# A nanobody against a YCII-related domain

The target was a YCII-related domain-containing protein from Alphaproteobacteria, possibly a single domain of it. The site spanned a helix, the loop after it, and a short helical turn leading into a strand. All structures and effects described here were predicted, and no binding measurements were used.

Target sequence: MKPRFVLVVASSPKPGRESEYAEWYDLVHLPDVCKAKGVLNGRRLIALDSSPATPPGAQISVFDLDVEDPAAVMAEIMERTRSGEFGSSDSVDSASVKIWYYKPA

Starting nanobody: QVQLQESGGGLVQAGGSLRLSCVASGRTFSNDFMVWFRQAPGKERKFVAAILNENTFYAESVKGRFTISRDNAKNTVHLQMNSLKPEDTAVYYCHSLSISTRESYWGKGTQVTVSS

Structure prediction before any mutation:
Amino acid sequence: MKPRFVLVVASSPKPGRESEYAEWYDLVHLPDVCKAKGVLNGRRLIALDSSPATPPGAQISVFDLDVEDPAAVMAEIMERTRSGEFGSSDSVDSASVKIWYYKPA
Amino acid sequence: QVQLQESGGGLVQAGGSLRLSCVASGRTFSNDFMVWFRQAPGKERKFVAAILNENTFYAESVKGRFTISRDNAKNTVHLQMNSLKPEDTAVYYCHSLSISTRESYWGKGTQVTVSS
Repeated sequence: MKPRFVLVVASSPKPGRESEYAEWYDLVHLPDVCKAKGVLNGRRLIALDSSPATPPGAQISVFDLDVEDPAAVMAEIMERTRSGEFGSSDSVDSASVKIWYYKPA
Repeated sequence: QVQLQESGGGLVQAGGSLRLSCVASGRTFSNDFMVWFRQAPGKERKFVAAILNENTFYAESVKGRFTISRDNAKNTVHLQMNSLKPEDTAVYYCHSLSISTRESYWGKGTQVTVSS
């Protein structure tokens, strides 16, 4: 079944904290985001050095969504992070974060 | 001391426009989520719009009418509110959330009243 939307997040770790970032992302962040209503799955992709164009970040994450509005997912993630239910990490370069919504053709 | 101060509220006729501002002081907020919430009397506080870097997010009820923006040089976030409706009447709060530490702050709010 095709998802209604796909959430794409580009981000990078702070220099020298690549391992801390990867571990937090895989063990905490991906599971947390997948708990949000209508998030079906998620996976982390790492930019290849051989990419012909500059990647938007050191990595992207892709989440399949079954929701009416992708912004509701982002609002839920913000709220559950603020409440402490979802984890956070100081290893993320916050300025690097870019977010897109896509839909299947 | 960290402070968020909203301004720009007031009374406006339905169909009109207002521009809210939130000036942050005490630290730089350029890497935080900056969020507008609103609360009508007797109701729960509701999400309106948010910005992180160049990423913007809107509640469905305001999409196409409201625009959030930020000016990092002035440590300020704005909410341009167009095509206002009586249902937009509320106290509007500025809120900040660090995605790295979860540290958050609230402003005191600014009243927006839309008359029909």

Numbering runs sequentially along each chain, not by an antibody scheme. Each mutant was compared with the baseline, the best design up to that point.

In the starting model, the binder's Phe33, Phe47, Ala50 and Leu97 surrounded the target's Met78. Of the three binding loops, CDR1 touched the target's helical turn, CDR2 followed the strand, and CDR3 reached the loop around Ser88.

## CDR2 and CDR3 at the rims of the site

The first mutant paired Phe29Leu with Asn55Asp. Phe29 had no steady target contact, whereas Asn55 hydrogen-bonded to the backbone of the target's Val97 and Ile99. Our model suggested that the pair severely hindered recognition, and no reliable complex emerged. Aspartate cannot donate hydrogen bonds as asparagine does, although Leu29 may also have disturbed CDR1.

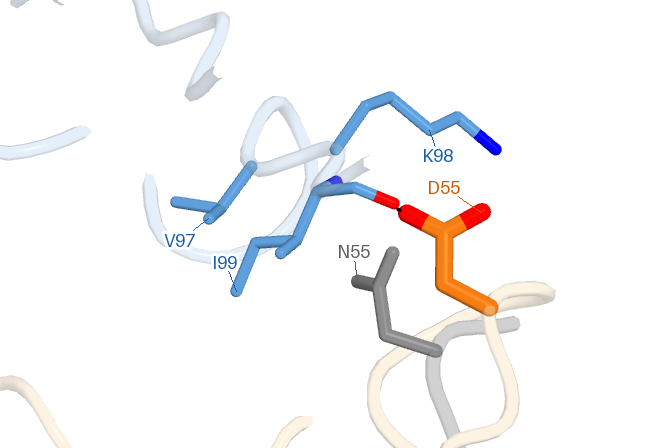
Asn55Asp beside target Val97, Lys98 and Ile99, with the old side chain gray, the new one orange and target residues blue. Each close-up shows one of several predicted models, with close polar atoms joined by dashes; the discussion ignores those that don't recur across predictions.

Arg102Glu reversed the charge of a CDR3 residue that lay against the target's Thr81, Gly84 and Ser88. After this mutation, the binder was predicted to bind far more loosely and could not be placed with confidence. A negative charge may be unwelcome beside a target loop that carries Asp90.

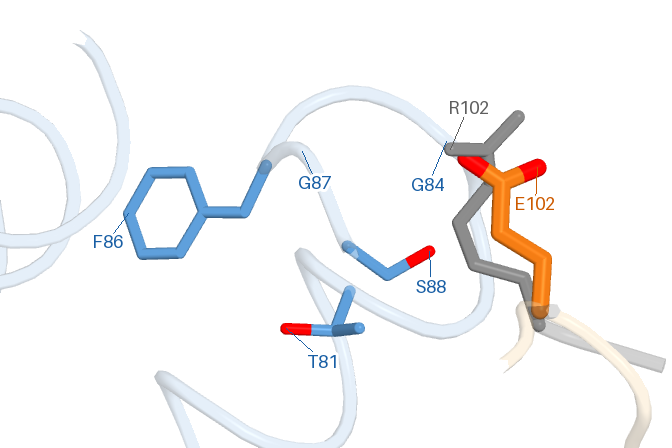
Arg102Glu with target Thr81, Gly84 and Ser88.

Thr101Phe enlarged a residue that only grazed the target's Ser88. The mutant's modelled engagement faded sharply, leaving no dependable binding mode. So light a contact explained little, but the ring may have crowded the polar target loop or reshaped CDR3.

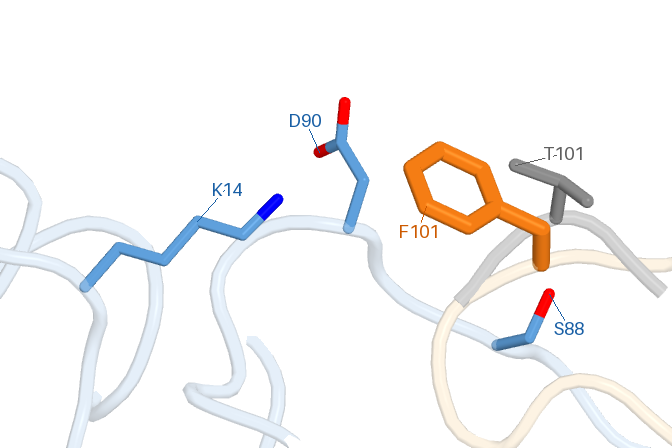
Thr101Phe with target Lys14, Ser88 and Asp90.

## The target's turn, strand and neighboring helix

Asn53His replaced a CDR2 amide that hydrogen-bonded to the backbone of the target's Ser94 and Val97 and touched Ala95. The model suggested that recognition suffered greatly. Histidine kept the Ser94 bond but lost the one to Val97, and the binder's Asn31 came away from Ser94. The ring probably could not bridge both backbone sites in this pose.

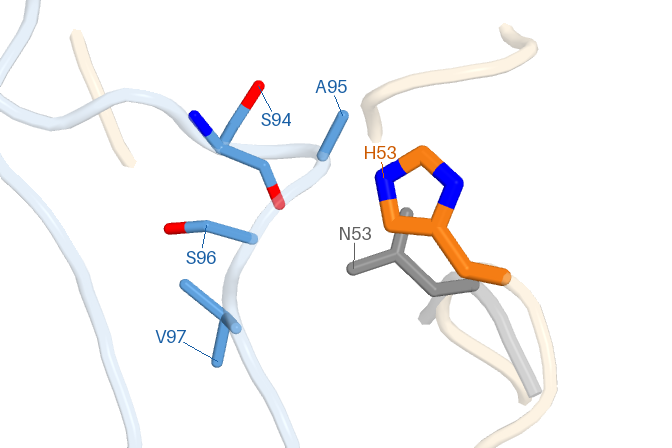
Asn53His with target Ser94 through Val97.

Next came Asn31Leu with Asn53Trp, removing that same amide and another that rested on the target's Ser94 and Ala95. The binder was expected to bind about as before. Leu31 made no steady contact, while Trp53 lay on Ser94 and Val97 without hydrogen bonds. The binder shifted, with Phe47 and Ala50 leaving the target's Met78 and Phe33 gaining Met74 and Ala75. New packing may have offset the losses, but the baseline was retained.

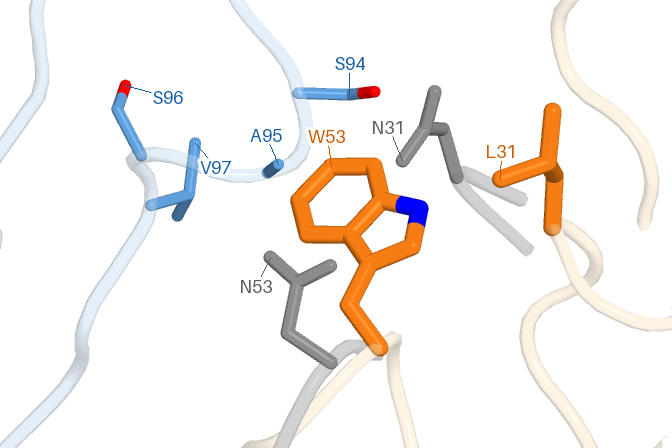
Asn53Trp and Asn31Leu with target Ser94 through Val97.

Asn53Met was combined with Ile99Gln, which changed a CDR3 residue resting on the target's Ser94. Predicted engagement weakened. Met53 only brushed Ser94, and Gln99 instead hydrogen-bonded to the backbone of the target's Met78 and Arg82. The binder again moved, taking Phe47 and Ala50 off Met78. The new bonds apparently did not repay what was lost.

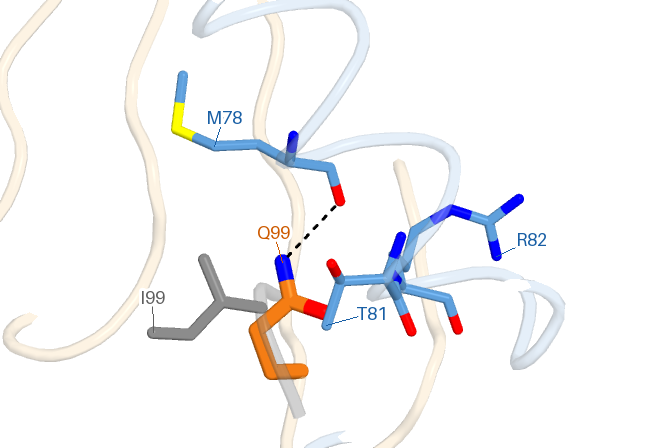
Ile99Gln with target Met78, Thr81 and Arg82, the old binder laid onto the new pose.

Phe33Leu and Tyr58Pro altered one residue that pressed on the target's Met78 and another that skimmed Asp69 and Ala71. Our model suggested that they badly impaired recognition, and it found no convincing arrangement. Leucine may have covered the methionine poorly, or proline may have distorted the binder's backbone.

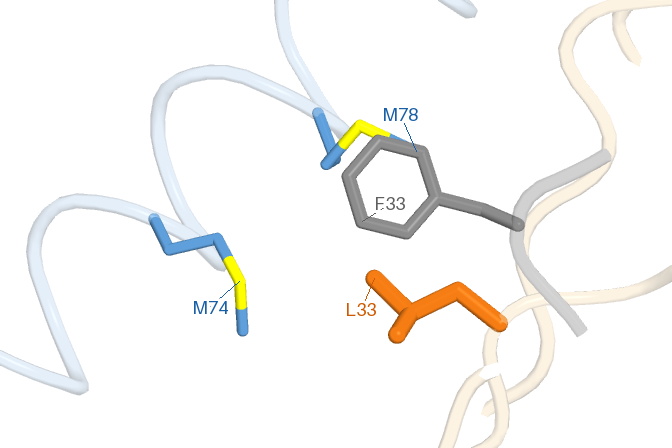
Phe33Leu with target Met74 and Met78.

Asn53Phe with Asn55Leu replaced both CDR2 amides that bonded to the target backbone between Ser94 and Ile99. Binding was predicted to be much looser, with no trustworthy complex. Neither new side chain can form conventional hydrogen bonds, so CDR2 plausibly lost its hold.

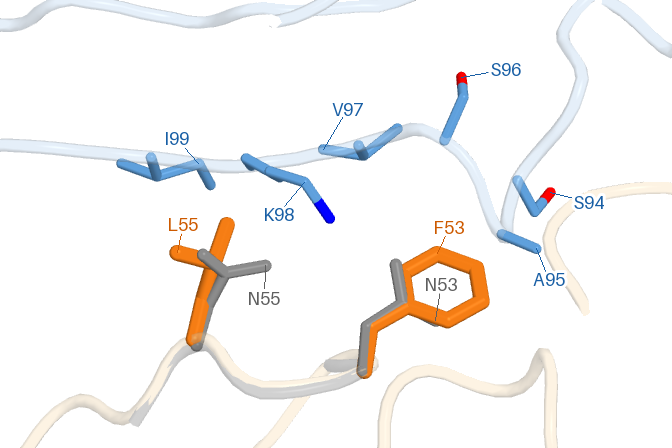
Asn53Phe and Asn55Leu with target Ser94 through Ile99, the mutant laid onto the baseline's pose.

Asn55Trp changed only the amide bonded to the target's Val97 and Ile99. Computed engagement fell steeply, and the binder found no well-defined position. An indole was probably too bulky for such a close approach to the strand.

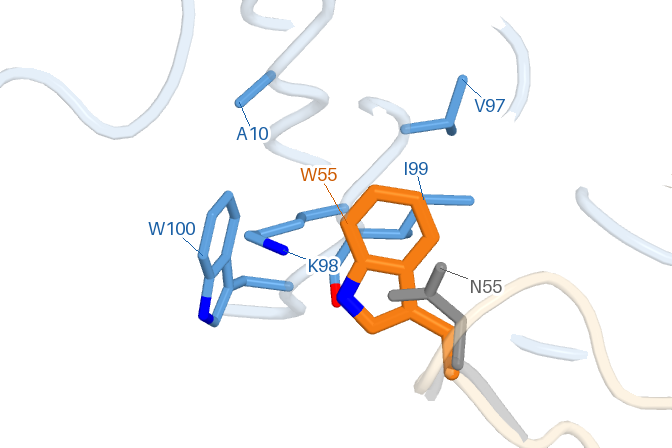
Asn55Trp with target Val97 through Trp100, the mutant laid onto the baseline's pose.

## The Ser88 loop and the surface around Ser94

Arg102Ser shortened the side chain lying along the target's Thr81, Gly84 and Ser88. The model suggested that recognition was essentially unaffected, and the baseline stayed. Serine traded that packing for a hydrogen bond to Ser88. A positive charge thus seemed dispensable here, even though glutamate had been poorly tolerated.

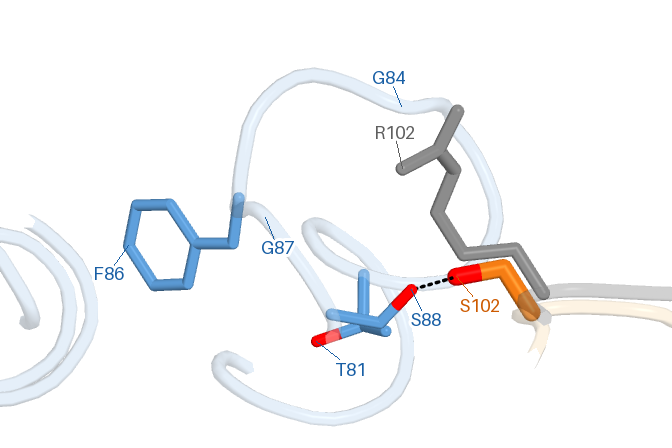
Arg102Ser with target Thr81, Gly84 and Ser88.

Asn31Thr and Asn55Ser changed the residue on the target's Ser94 and Ala95 and the one bonded to Val97 and Ile99. The binder was predicted to bind tighter, and this mutant became the baseline. Thr31 kept the old contacts, while Ser55 retained the bond to the target's Ile99 alone. The binder's Phe33 gained Met74, and its own Ile99 gained Val97. Smaller side chains may have allowed closer seating, though neither mutation could be credited separately.

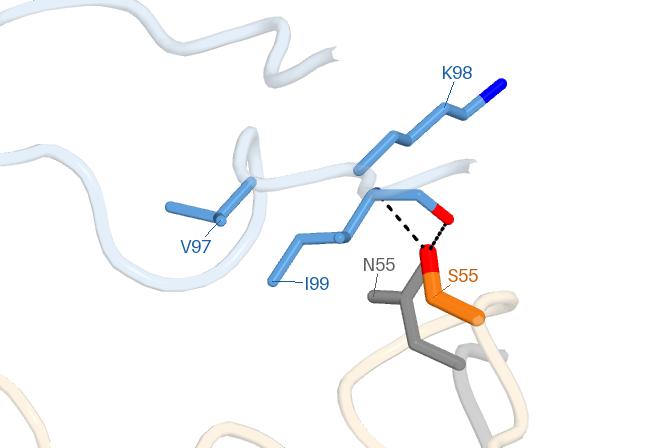
Asn55Ser with target Val97, Lys98 and Ile99.

Ser100Asn altered a CDR3 residue that touched the target's Asp90 and bonded through its own backbone to Ser88. Modelled engagement intensified, and the mutation was carried forward. Asparagine kept both contacts and added hydrogen bonds to the backbone of Ser89 and Val92, while the binder's Thr31 gained one to Ser94. The longer amide probably reached backbone groups that serine could not.

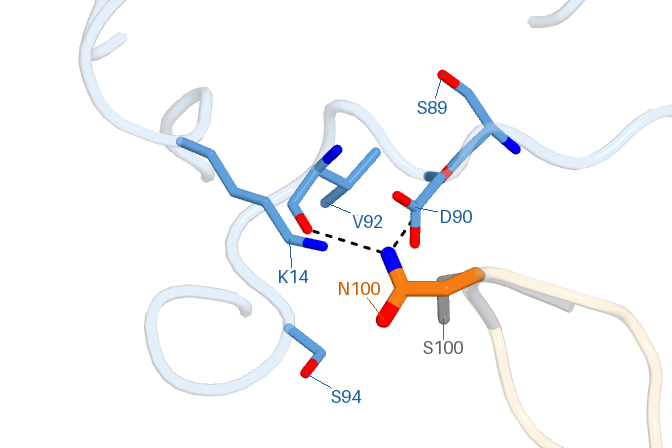
Ser100Asn with target Ser89, Asp90, Val92 and Ser94.

Thr31Ser and Ser55Asp replaced residues hydrogen-bonded to the target's Ser94 and Ile99, respectively. Our model suggested that the pair strongly hindered recognition. Ser31 lost its bond and the Ala95 contact. Asp55 kept the Ile99 bond and, like the binder's Glu54, formed a salt bridge with the target's Lys98. These contacts did not explain so large a drop, though confining a charge against the strand may have been costly.

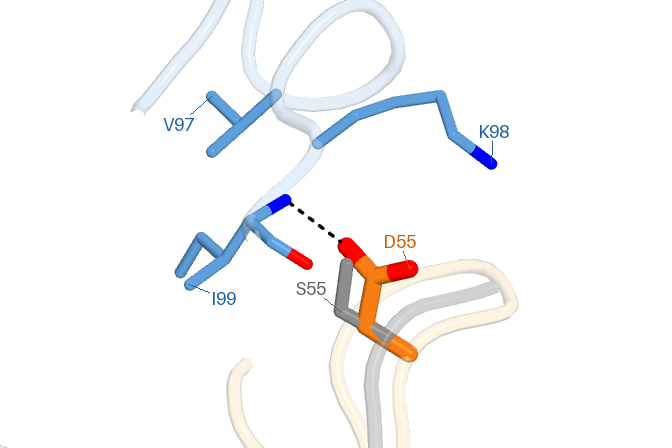
Ser55Asp with target Val97, Lys98 and Ile99.

Thr31Gly came with Tyr58Thr. Thr31 bonded to the target's Ser94 and touched Ala95, while Tyr58 lightly met Asp69 and Ala71. The binder was expected to bind tighter, and both mutations entered the baseline. Gly31 only grazed Ser94, and Thr58 remained as peripheral as the tyrosine. The contacts did not account for the gain, but they implied that the Thr31 hydrogen bond was not essential.

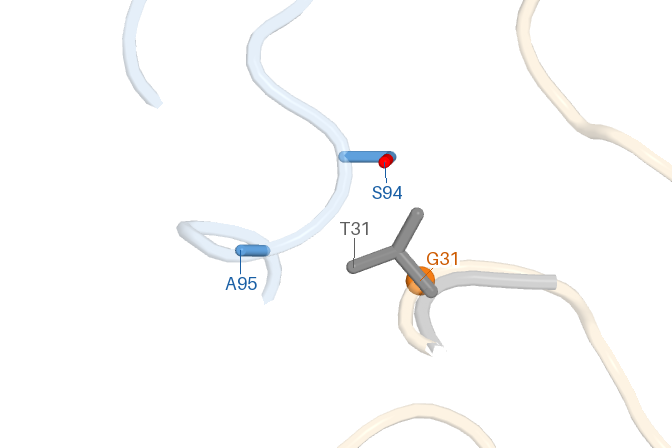
Thr31Gly with target Ser94 and Ala95.

Gly31Arg put a long, charged side chain where glycine had hardly reached the target's Ser94. Predicted engagement declined. Arginine lay on Ala95, and the binder's Glu54 paired with the target's Lys98. Added contacts again brought no benefit, perhaps because this turn offered arginine no acidic partner.

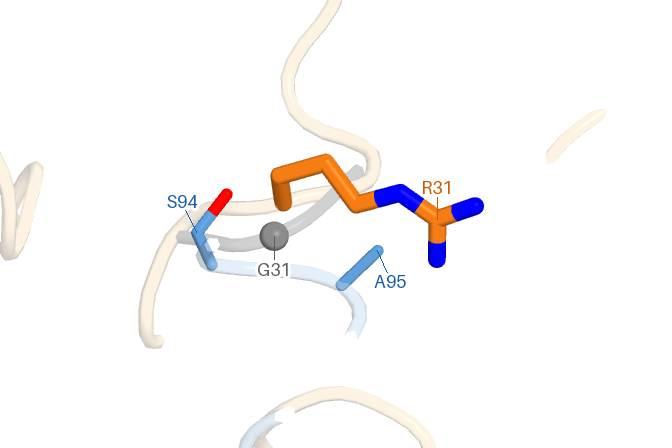
Gly31Arg with target Ser94 and Ala95.

## The Met78 helix and its flanks

Phe33Asp exchanged the ring covering the target's Met74 and Met78 for a carboxylate. The model suggested a severe loss of recognition and gave no credible complex. The mutation probably both removed hydrophobic packing and set an unpartnered charge against the methionines.

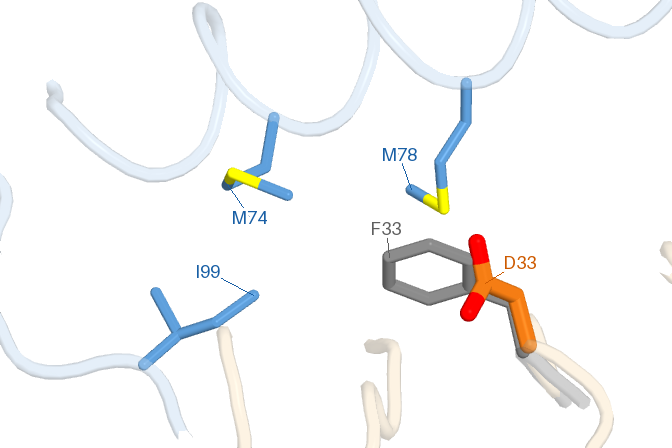
Phe33Asp with target Met74, Met78 and Ile99, the mutant laid onto the baseline's pose.

Ser55Met and Arg102Lys changed the residue bonded to the target's Ile99 and the one lying on Thr81, Gly84 and Ser88. Far looser binding was predicted. Met55 packed along the strand without a hydrogen bond, and the backbone of Lys102 bonded to the target's Arg82. The binder shifted, pulling Phe47 and Ala50 off Met78 and Leu52 off Val97. Bulk at position 55 was a plausible cause, as with tryptophan, but lysine may have contributed.

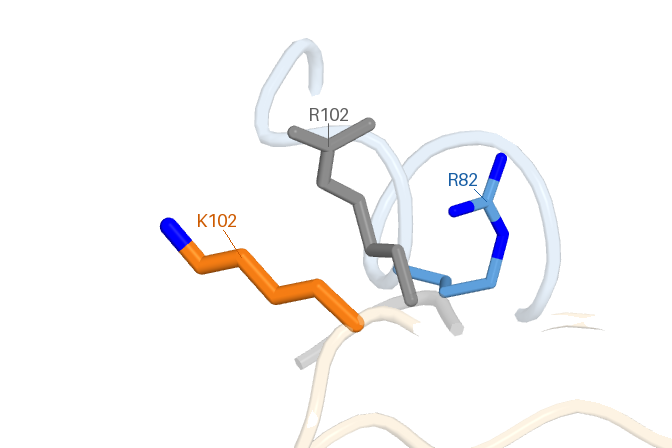
Arg102Lys with target Arg82, the old binder laid onto the new pose.

Leu97Ile and Thr101Ile altered a residue packed on the target's Met78 and Arg82 and one that just reached Ser88. Computed engagement faded markedly. Ile97 kept only Met78, and Ile101 skimmed Ser88 and Asp90. The binder's Asn100 lost its backbone bond to Ser88, and Arg102 left Thr81 and Ser88. Either the altered branching at 97 or the greasier residue at 101 may have displaced CDR3.

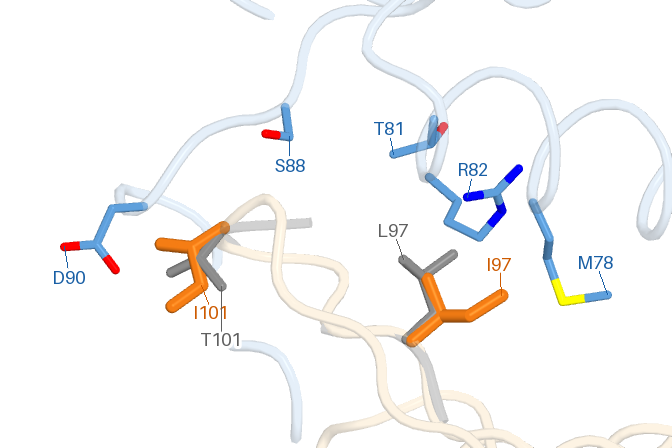
Leu97Ile and Thr101Ile with target Met78, Thr81, Arg82, Ser88 and Asp90.

## The whole interface

The best design carried Asn31Gly, Asn55Ser, Tyr58Thr and Ser100Asn. It was predicted to bind far better than the starting nanobody, with a confidently modelled interface.

Final sequence: QVQLQESGGGLVQAGGSLRLSCVASGRTFSGDFMVWFRQAPGKERKFVAAILNESTFTAESVKGRFTISRDNAKNTVHLQMNSLKPEDTAVYYCHSLSINTRESYWGKGTQVTVSS

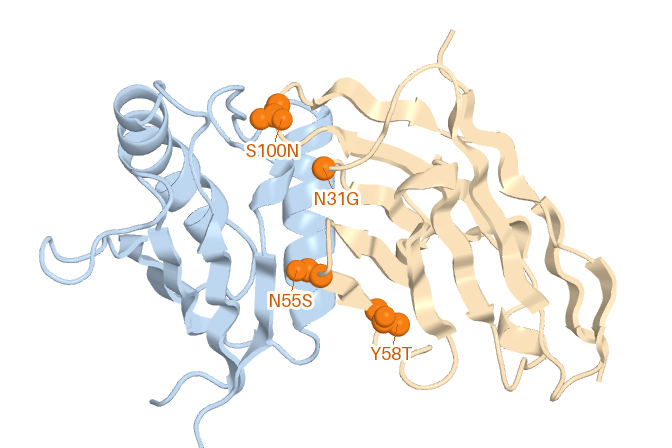
The final complex, with the target pale blue, the binder pale orange and side chains that differ from the start as orange spheres.

The predictions favored a hydrophobic center, with the binder's Phe33, Phe47, Ala50, Phe57 and Leu97 covering the target's Met74 and Met78. Around it, they favored compact polar side chains that bonded to target backbone: Asn53 to Ser94 and Val97, Ser55 to Ile99, and Asn100 to Ser89 and Val92. Binder position 31 did best as glycine, in company with Thr58, while position 102 accepted arginine or serine.

The predictions argued against acids at binder positions 33 and 102, bulk at 55, histidine at 53, arginine at 31 and phenylalanine at 101. Aspartate at 55 and isoleucine at 97 or 101 were also suspect, though tested only in pairs. Keeping the methionines covered and the backbone bonds in place appeared more valuable than adding salt bridges to the target's Lys98.